# Nanobody substitutions against ribonuclease P protein

The target is the ribonuclease P protein component from Rickettsia rickettsii.

Target sequence: MSITSLKNQKEFELINKLGKKLHERYFILVIATKLPKIFLESKYNTFLGIKVSRKLNKKAVVRNKIKRRIRHLIRIIVSDSSFKDIKFAMIIIPRKGFEEINFSHLNYELSKLILRNI

Starting nanobody, numbered sequentially along the chain: QVQLQESGGGLVQPGGSLRLSCAASGFTSGIYMMSWVRQAPGEGREWVSSIYVRSGSTYYDDSVKGRFTIARDNVKNTLYLLMDSLKSDDTAVYYCTTLTLDVRRRKPEDVWGQGTQVTVSS

Every structure and binding outcome here is a prediction drawn from a modeled interface, and none is a measurement.

1. What does Y59R do in the binder's CDR2 loop? Prediction: affinity falls relative to the starting design, which remains the baseline. Binder Tyr59 rests against target Ser104 and Asn107, and a flexible, charged arginine may be a poor substitute for its flat ring. The mutant cannot be placed reliably, so its contacts are unknown.

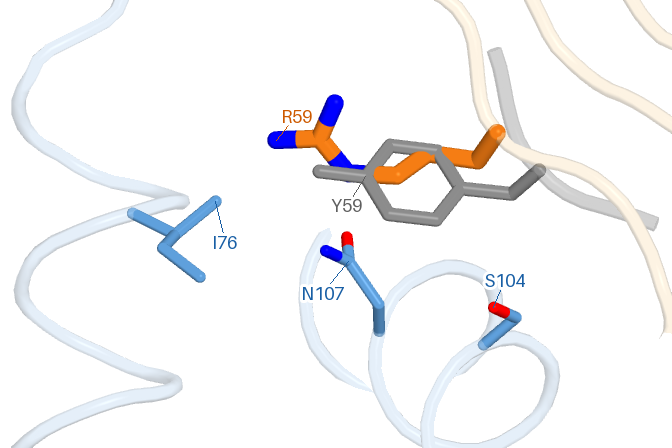
Y59R near target Ile76, Ser104 and Asn107, with the old side chain gray, the new one orange and target residues blue. Throughout, dashed lines are the polar contacts of just the one model drawn; the text goes by what most predictions agree on, which may be fewer bonds.

2. How does D110E, which lengthens an acidic side chain in CDR3, fare? Prediction: the mutant is a better predicted binder and becomes the baseline. Binder Asp110 forms a salt bridge with target Arg116, while Glu110 pairs with both Lys112 and Arg116. The extra methylene probably lets the carboxylate reach both positive charges, which sit a helical turn apart. Elsewhere, binder Arg54 and Leu101 gain contacts with target Asp80 and Ser82, respectively.

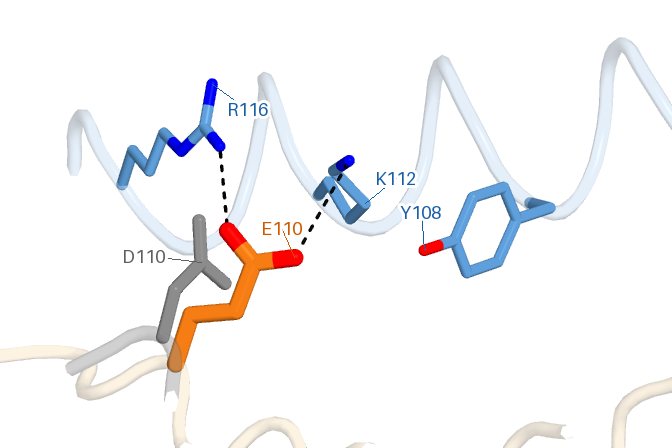
D110E with target Tyr108, Lys112 and Arg116.

3. What happens with P108I, also in CDR3? Prediction: affinity falls. Binder Pro108 lies against target Leu115 and Arg116. Isoleucine is hydrophobic too, but it branches close to the backbone and may fit this spot awkwardly. With no trustworthy pose for the mutant, that remains a guess.

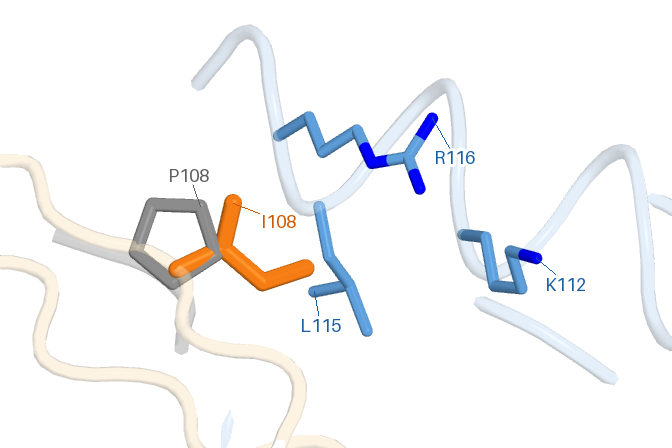
P108I laid onto the earlier pose, beside target Lys112, Leu115 and Arg116.

4. What comes of Y52F, which removes a hydroxyl from CDR2? Prediction: this is a far poorer predicted binder. Binder Tyr52 sits against target Ile76 and Asn107 and hydrogen-bonds to Asn107 and Ser111. Phenylalanine keeps the ring but cannot make those side-chain bonds, which suggests they matter, although the mutant's placement is too uncertain to inspect.

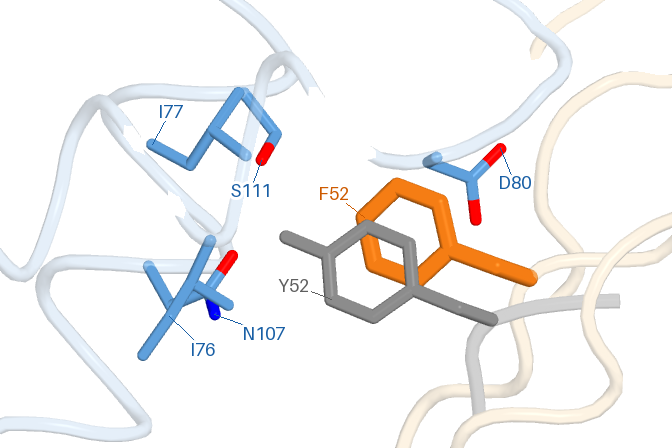
Y52F among target Ile76, Ile77, Asp80, Asn107 and Ser111.

5. How does P108M, with a long, unbranched side chain in CDR3, compare? Prediction: affinity rises sharply, and Met108 joins Glu110 in the baseline. Methionine touches target Leu115 and Arg116 just as proline does. Meanwhile, binder Met33 loses target Tyr108, and binder Leu101 loses target Ser82 and Ile86. The contacts do not explain the gain; perhaps the loop benefits from shedding proline's rigidity without taking on isoleucine's branching.

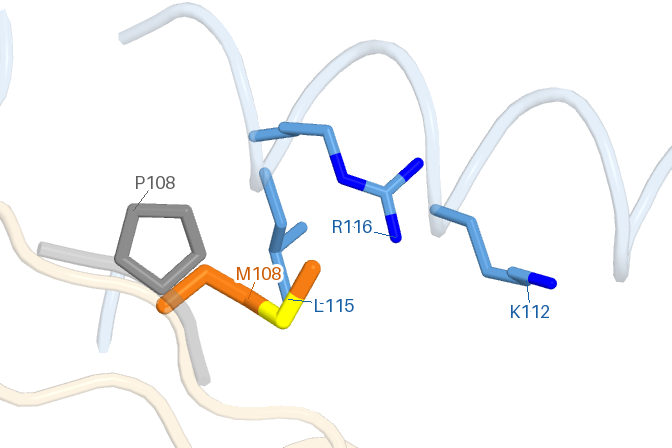
P108M beside target Lys112, Leu115 and Arg116.

6. What if E110Y trades the CDR3 acid for an aromatic ring? Prediction: affinity falls steeply. The salt bridges to target Lys112 and Arg116 disappear, and binder Tyr110 hydrogen-bonds to target Ser104 in a shifted pose. Binder Trp47 picks up target Asn102 and Phe103, while binder Tyr32 loses target Ile77, Phe83 and Leu115. The negative charge appears to help hold the whole nanobody in position.

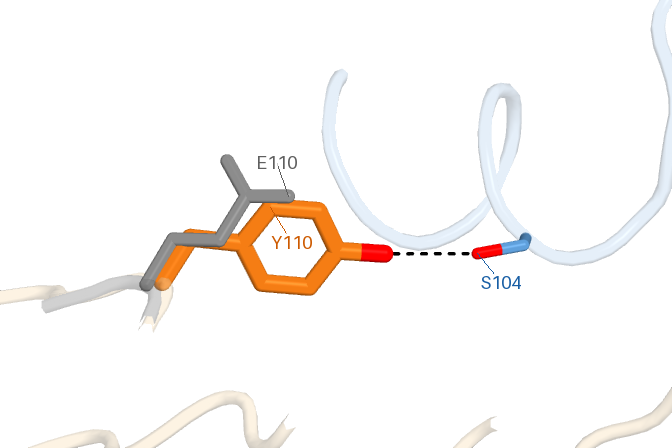
E110Y near target Ser104, with the old binder laid onto the new pose.

7. What is the effect of a larger ring in CDR2, as in Y52W? Prediction: the mutant is a poorer predicted binder. Binder Trp52 touches target Asp80, Ser81, Ser111 and Leu115 but lacks tyrosine's hydrogen bonds. The nanobody shifts, and its Tyr32 loses a bond to the backbone of target Ile77. More aromatic surface seems unable to replace well-placed polar contacts.

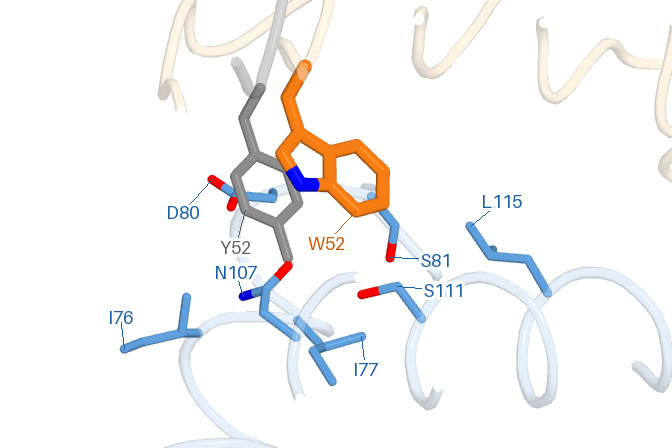
Y52W with target residues including Asp80, Ser81, Asn107, Ser111 and Leu115.

8. How does S50K play out at the start of CDR2? Prediction: affinity falls a long way. Binder Ser50 only grazes target Tyr108, whereas lysine reaches target Asn107 and hydrogen-bonds to it. However, binder Tyr52, Arg54 and Tyr59 lose their packing against target Asn107, Asp80 and Ser104, respectively. The long side chain probably gains its bond by crowding its neighbors.

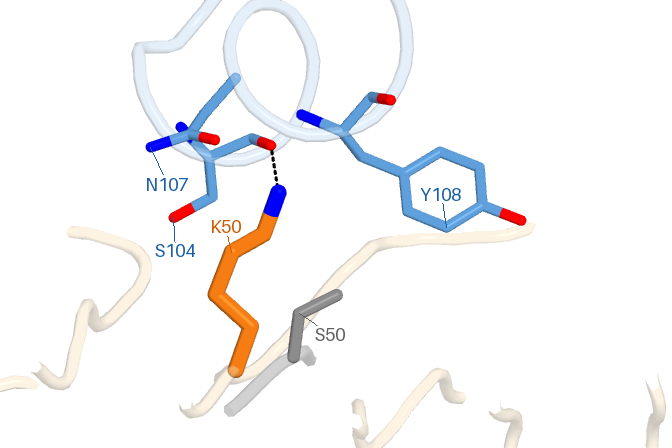
S50K beside target Ser104, Asn107 and Tyr108.

9. What about Y52T, which puts the CDR2 hydroxyl on a shorter side chain? Prediction: affinity falls. Binder Thr52 merely brushes target Asp80 and is apparently too short to bond with Asn107 and Ser111. New contacts elsewhere, such as binder Tyr59 against target Asn107, come alongside the loss of the bond between binder Tyr32 and target Ile77.

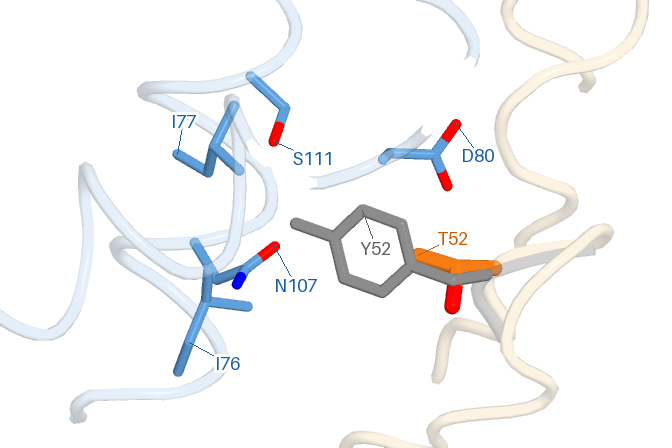
Y52T among target Ile76, Ile77, Asp80, Asn107 and Ser111.

10. What follows when R106A trims a CDR3 side chain to a methyl group? Prediction: the result is a much poorer predicted binder. Binder Arg106 leans on Ile86 in a target loop, while alanine finds no lasting partner. The pose shifts, and binder Tyr32 and Tyr52 lose target Phe83 and Ile76, respectively. Arginine's reach may help steady the wider interface.

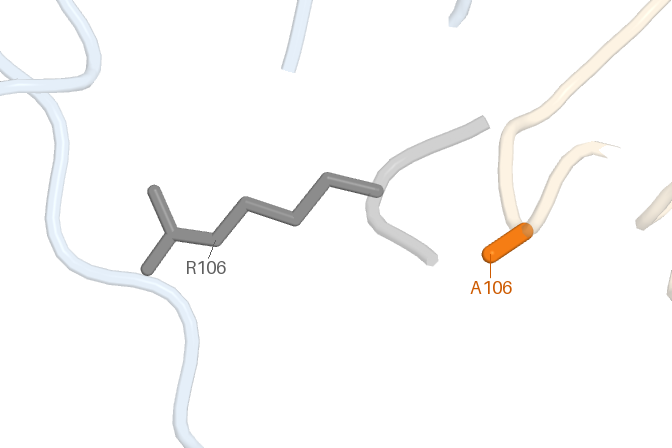
R106A, with the old binder laid onto the new pose.

11. How does R106W, a bulky aromatic at the same position, fare? Prediction: affinity again falls sharply. Despite its size, binder Trp106 keeps no consistent contact with the target, and binder Tyr32 loses target Ile77 and Asp80. Bulk alone seems insufficient here, perhaps because a rigid ring cannot follow the path of a flexible, polar chain.

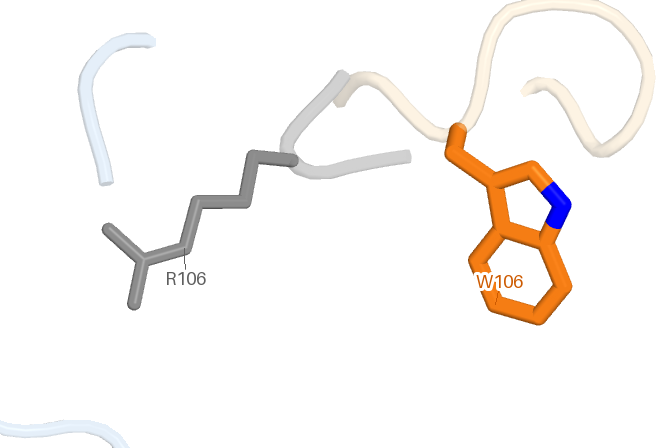
R106W, with the old binder superimposed on the new pose.

12. What does S50R do in CDR2? Prediction: it makes a far poorer predicted binder. Binder Arg50 hydrogen-bonds to target Ser104 and Asn107, where serine makes no such bonds. Yet binder Ser35 loses target Tyr108 and, as with lysine, binder Tyr52 and Arg54 lose packing against target Asn107 and Asp80. The new bonds may cost more in disturbed neighbors than they return.

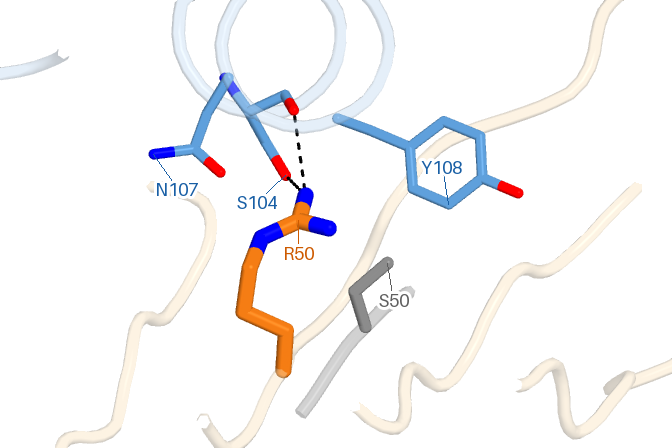
S50R beside target Ser104, Asn107 and Tyr108.

13. What happens when L101T puts a smaller, polar residue in CDR3? Prediction: affinity falls heavily. Binder Leu101 makes a hydrophobic contact with target Leu115, which threonine does not maintain. Binder Tyr32 also loses target Ile77, Asp80 and Phe83. The leucine probably both covers a nonpolar patch and supports the contacts around it.

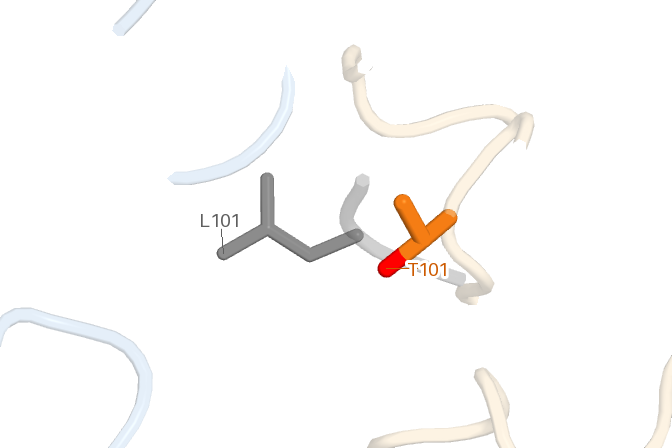
L101T, with the old binder laid onto the new pose.

14. How does S50Y, an uncharged ring in CDR2, compare with the baseline? Prediction: the mutant is a much poorer predicted binder. Binder Tyr50 lies against target Ser104 and Asn107 and hydrogen-bonds to the latter. No losses appear elsewhere, so the contacts leave the result unexplained. Taken with lysine and arginine, it suggests that this position has little room for a large side chain.

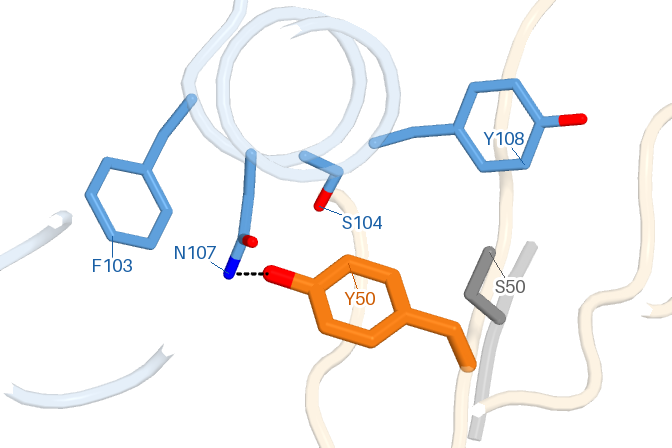
S50Y with target Phe103, Ser104, Asn107 and Tyr108.

15. What if M108G removes a CDR3 side chain altogether? Prediction: affinity rises, and the baseline now carries Gly108 with Glu110. Methionine's packing against target Leu115 and Arg116 gives way to a hydrogen bond between the backbones of binder Gly108 and target Leu115. Binder Leu101 also reaches target Ile118, and binder Arg106 bonds to the backbones of target Lys87 and Ile118. Glycine's flexibility plausibly lets the loop settle closer, which fits the lower ranking of the more constrained proline and isoleucine.

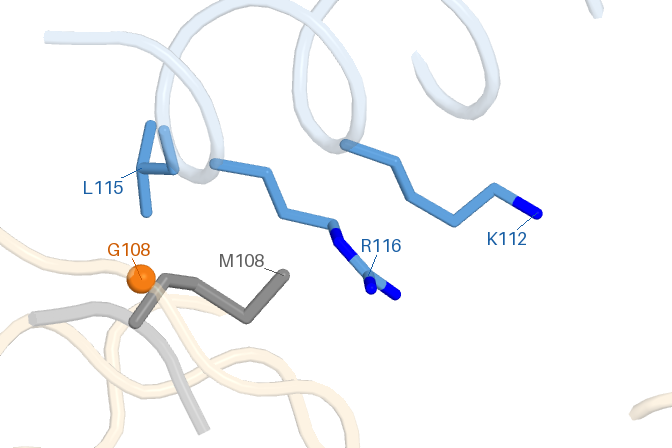
M108G beside target Lys112, Leu115 and Arg116.

16. What is the effect of Y52E, which brings an acid into CDR2? Prediction: this is a poorer predicted binder. Binder Glu52 only skims target Ile76 and Asn107, without tyrosine's hydrogen bonds. Binder Arg54 gains bonds to target Ser81 and Ser82, but binder Tyr32 loses its bond to target Ile77. The site seems to favor a ring and a hydroxyl together.

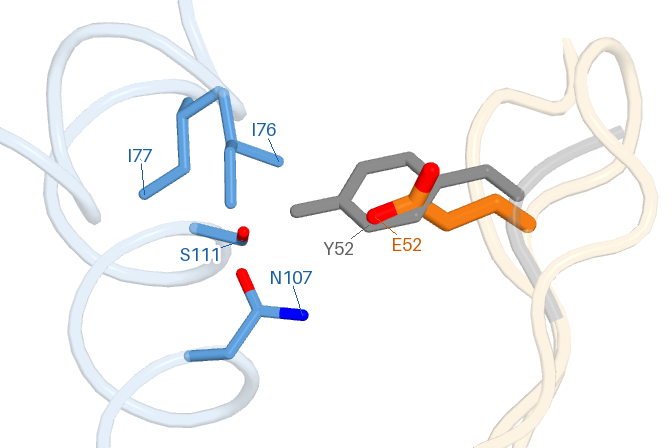
Y52E among target Ile76, Ile77, Asn107 and Ser111.

17. How does Y32L fare in CDR1? Prediction: affinity falls. Binder Tyr32 hydrogen-bonds to the backbone of target Ile77 and nestles against Asp80, Phe83 and Leu115. Leucine keeps target Phe83 and meets Ser81 and Ser82, but it has no hydroxyl for that bond. The salt bridge between binder Arg54 and target Asp80 also disappears, and both losses may contribute.

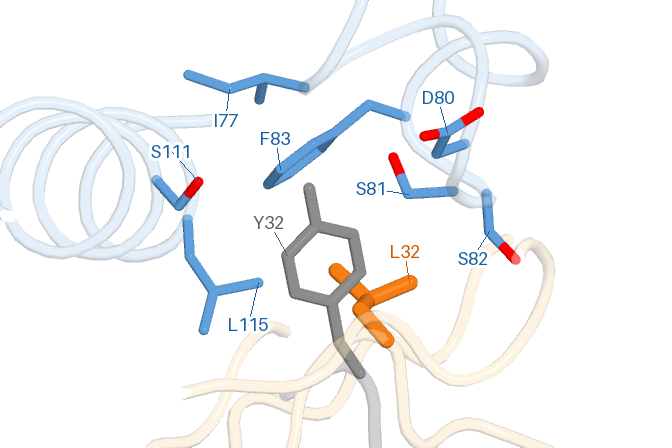
Y32L with target residues including Ile77, Asp80, Ser81, Ser82, Phe83 and Leu115.

18. What comes of R106Q, a neutral, polar substitution in CDR3? Prediction: affinity is essentially unchanged, and the baseline keeps Arg106. Binder Gln106 retains the packing and backbone bond to target Ile118, loses the bond to target Lys87 and touches target Ile86. Reach and hydrogen bonding may matter more than charge here, although the alanine and tryptophan mutants come from a baseline without Gly108.

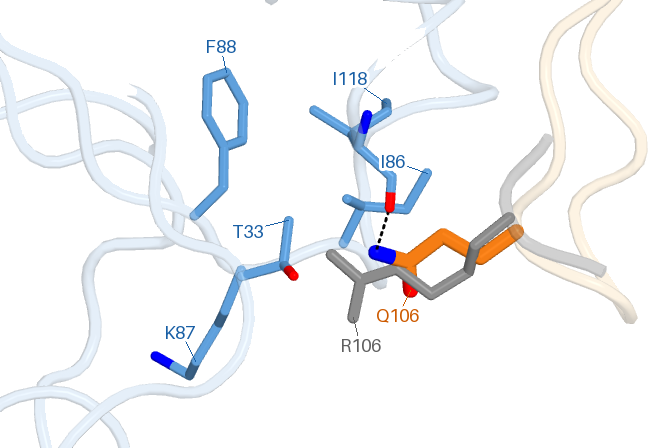
R106Q with target Thr33, Ile86, Lys87, Phe88 and Ile118.

The best design in the series differs from the start by P108G + D110E. It is a far better predicted binder, with a confidently modeled interface.

Final sequence: QVQLQESGGGLVQPGGSLRLSCAASGFTSGIYMMSWVRQAPGEGREWVSSIYVRSGSTYYDDSVKGRFTIARDNVKNTLYLLMDSLKSDDTAVYYCTTLTLDVRRRKGEEVWGQGTQVTVSS

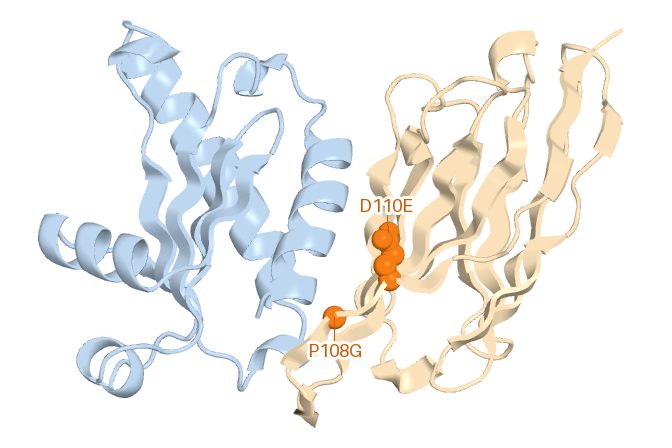
The final complex, with the target pale blue, the binder pale orange and the side chains that differ from the start as orange spheres.

The predictions favor a binder that engages the target helix running from Ser104 to Arg116. Glutamate suits binder position 110, where it pairs with target Lys112 and Arg116 and hydrogen-bonds to Tyr108. Tyrosine is preferred at binder position 52, for its bonds to target Asn107 and Ser111, and at position 32, for its bond to the backbone of Ile77 in another target helix. Binder Leu101 supplies hydrophobic contact with target Leu115 and Ile118, and binder Tyr59 rests on target Ser104. Binder Trp47 and Leu99 also line the interface, though no mutant tests them.

In the binder's CDR3, the models favor glycine at 108, followed by methionine, and a long, polar side chain such as arginine or glutamine at 106. They disfavor proline or isoleucine at 108, tyrosine at 110, threonine at 101, arginine at 59 and every tested replacement of Tyr32 or Tyr52. Binder position 50 is best left small, since each larger residue tried there adds hydrogen bonding to the target yet sharply lowers predicted affinity.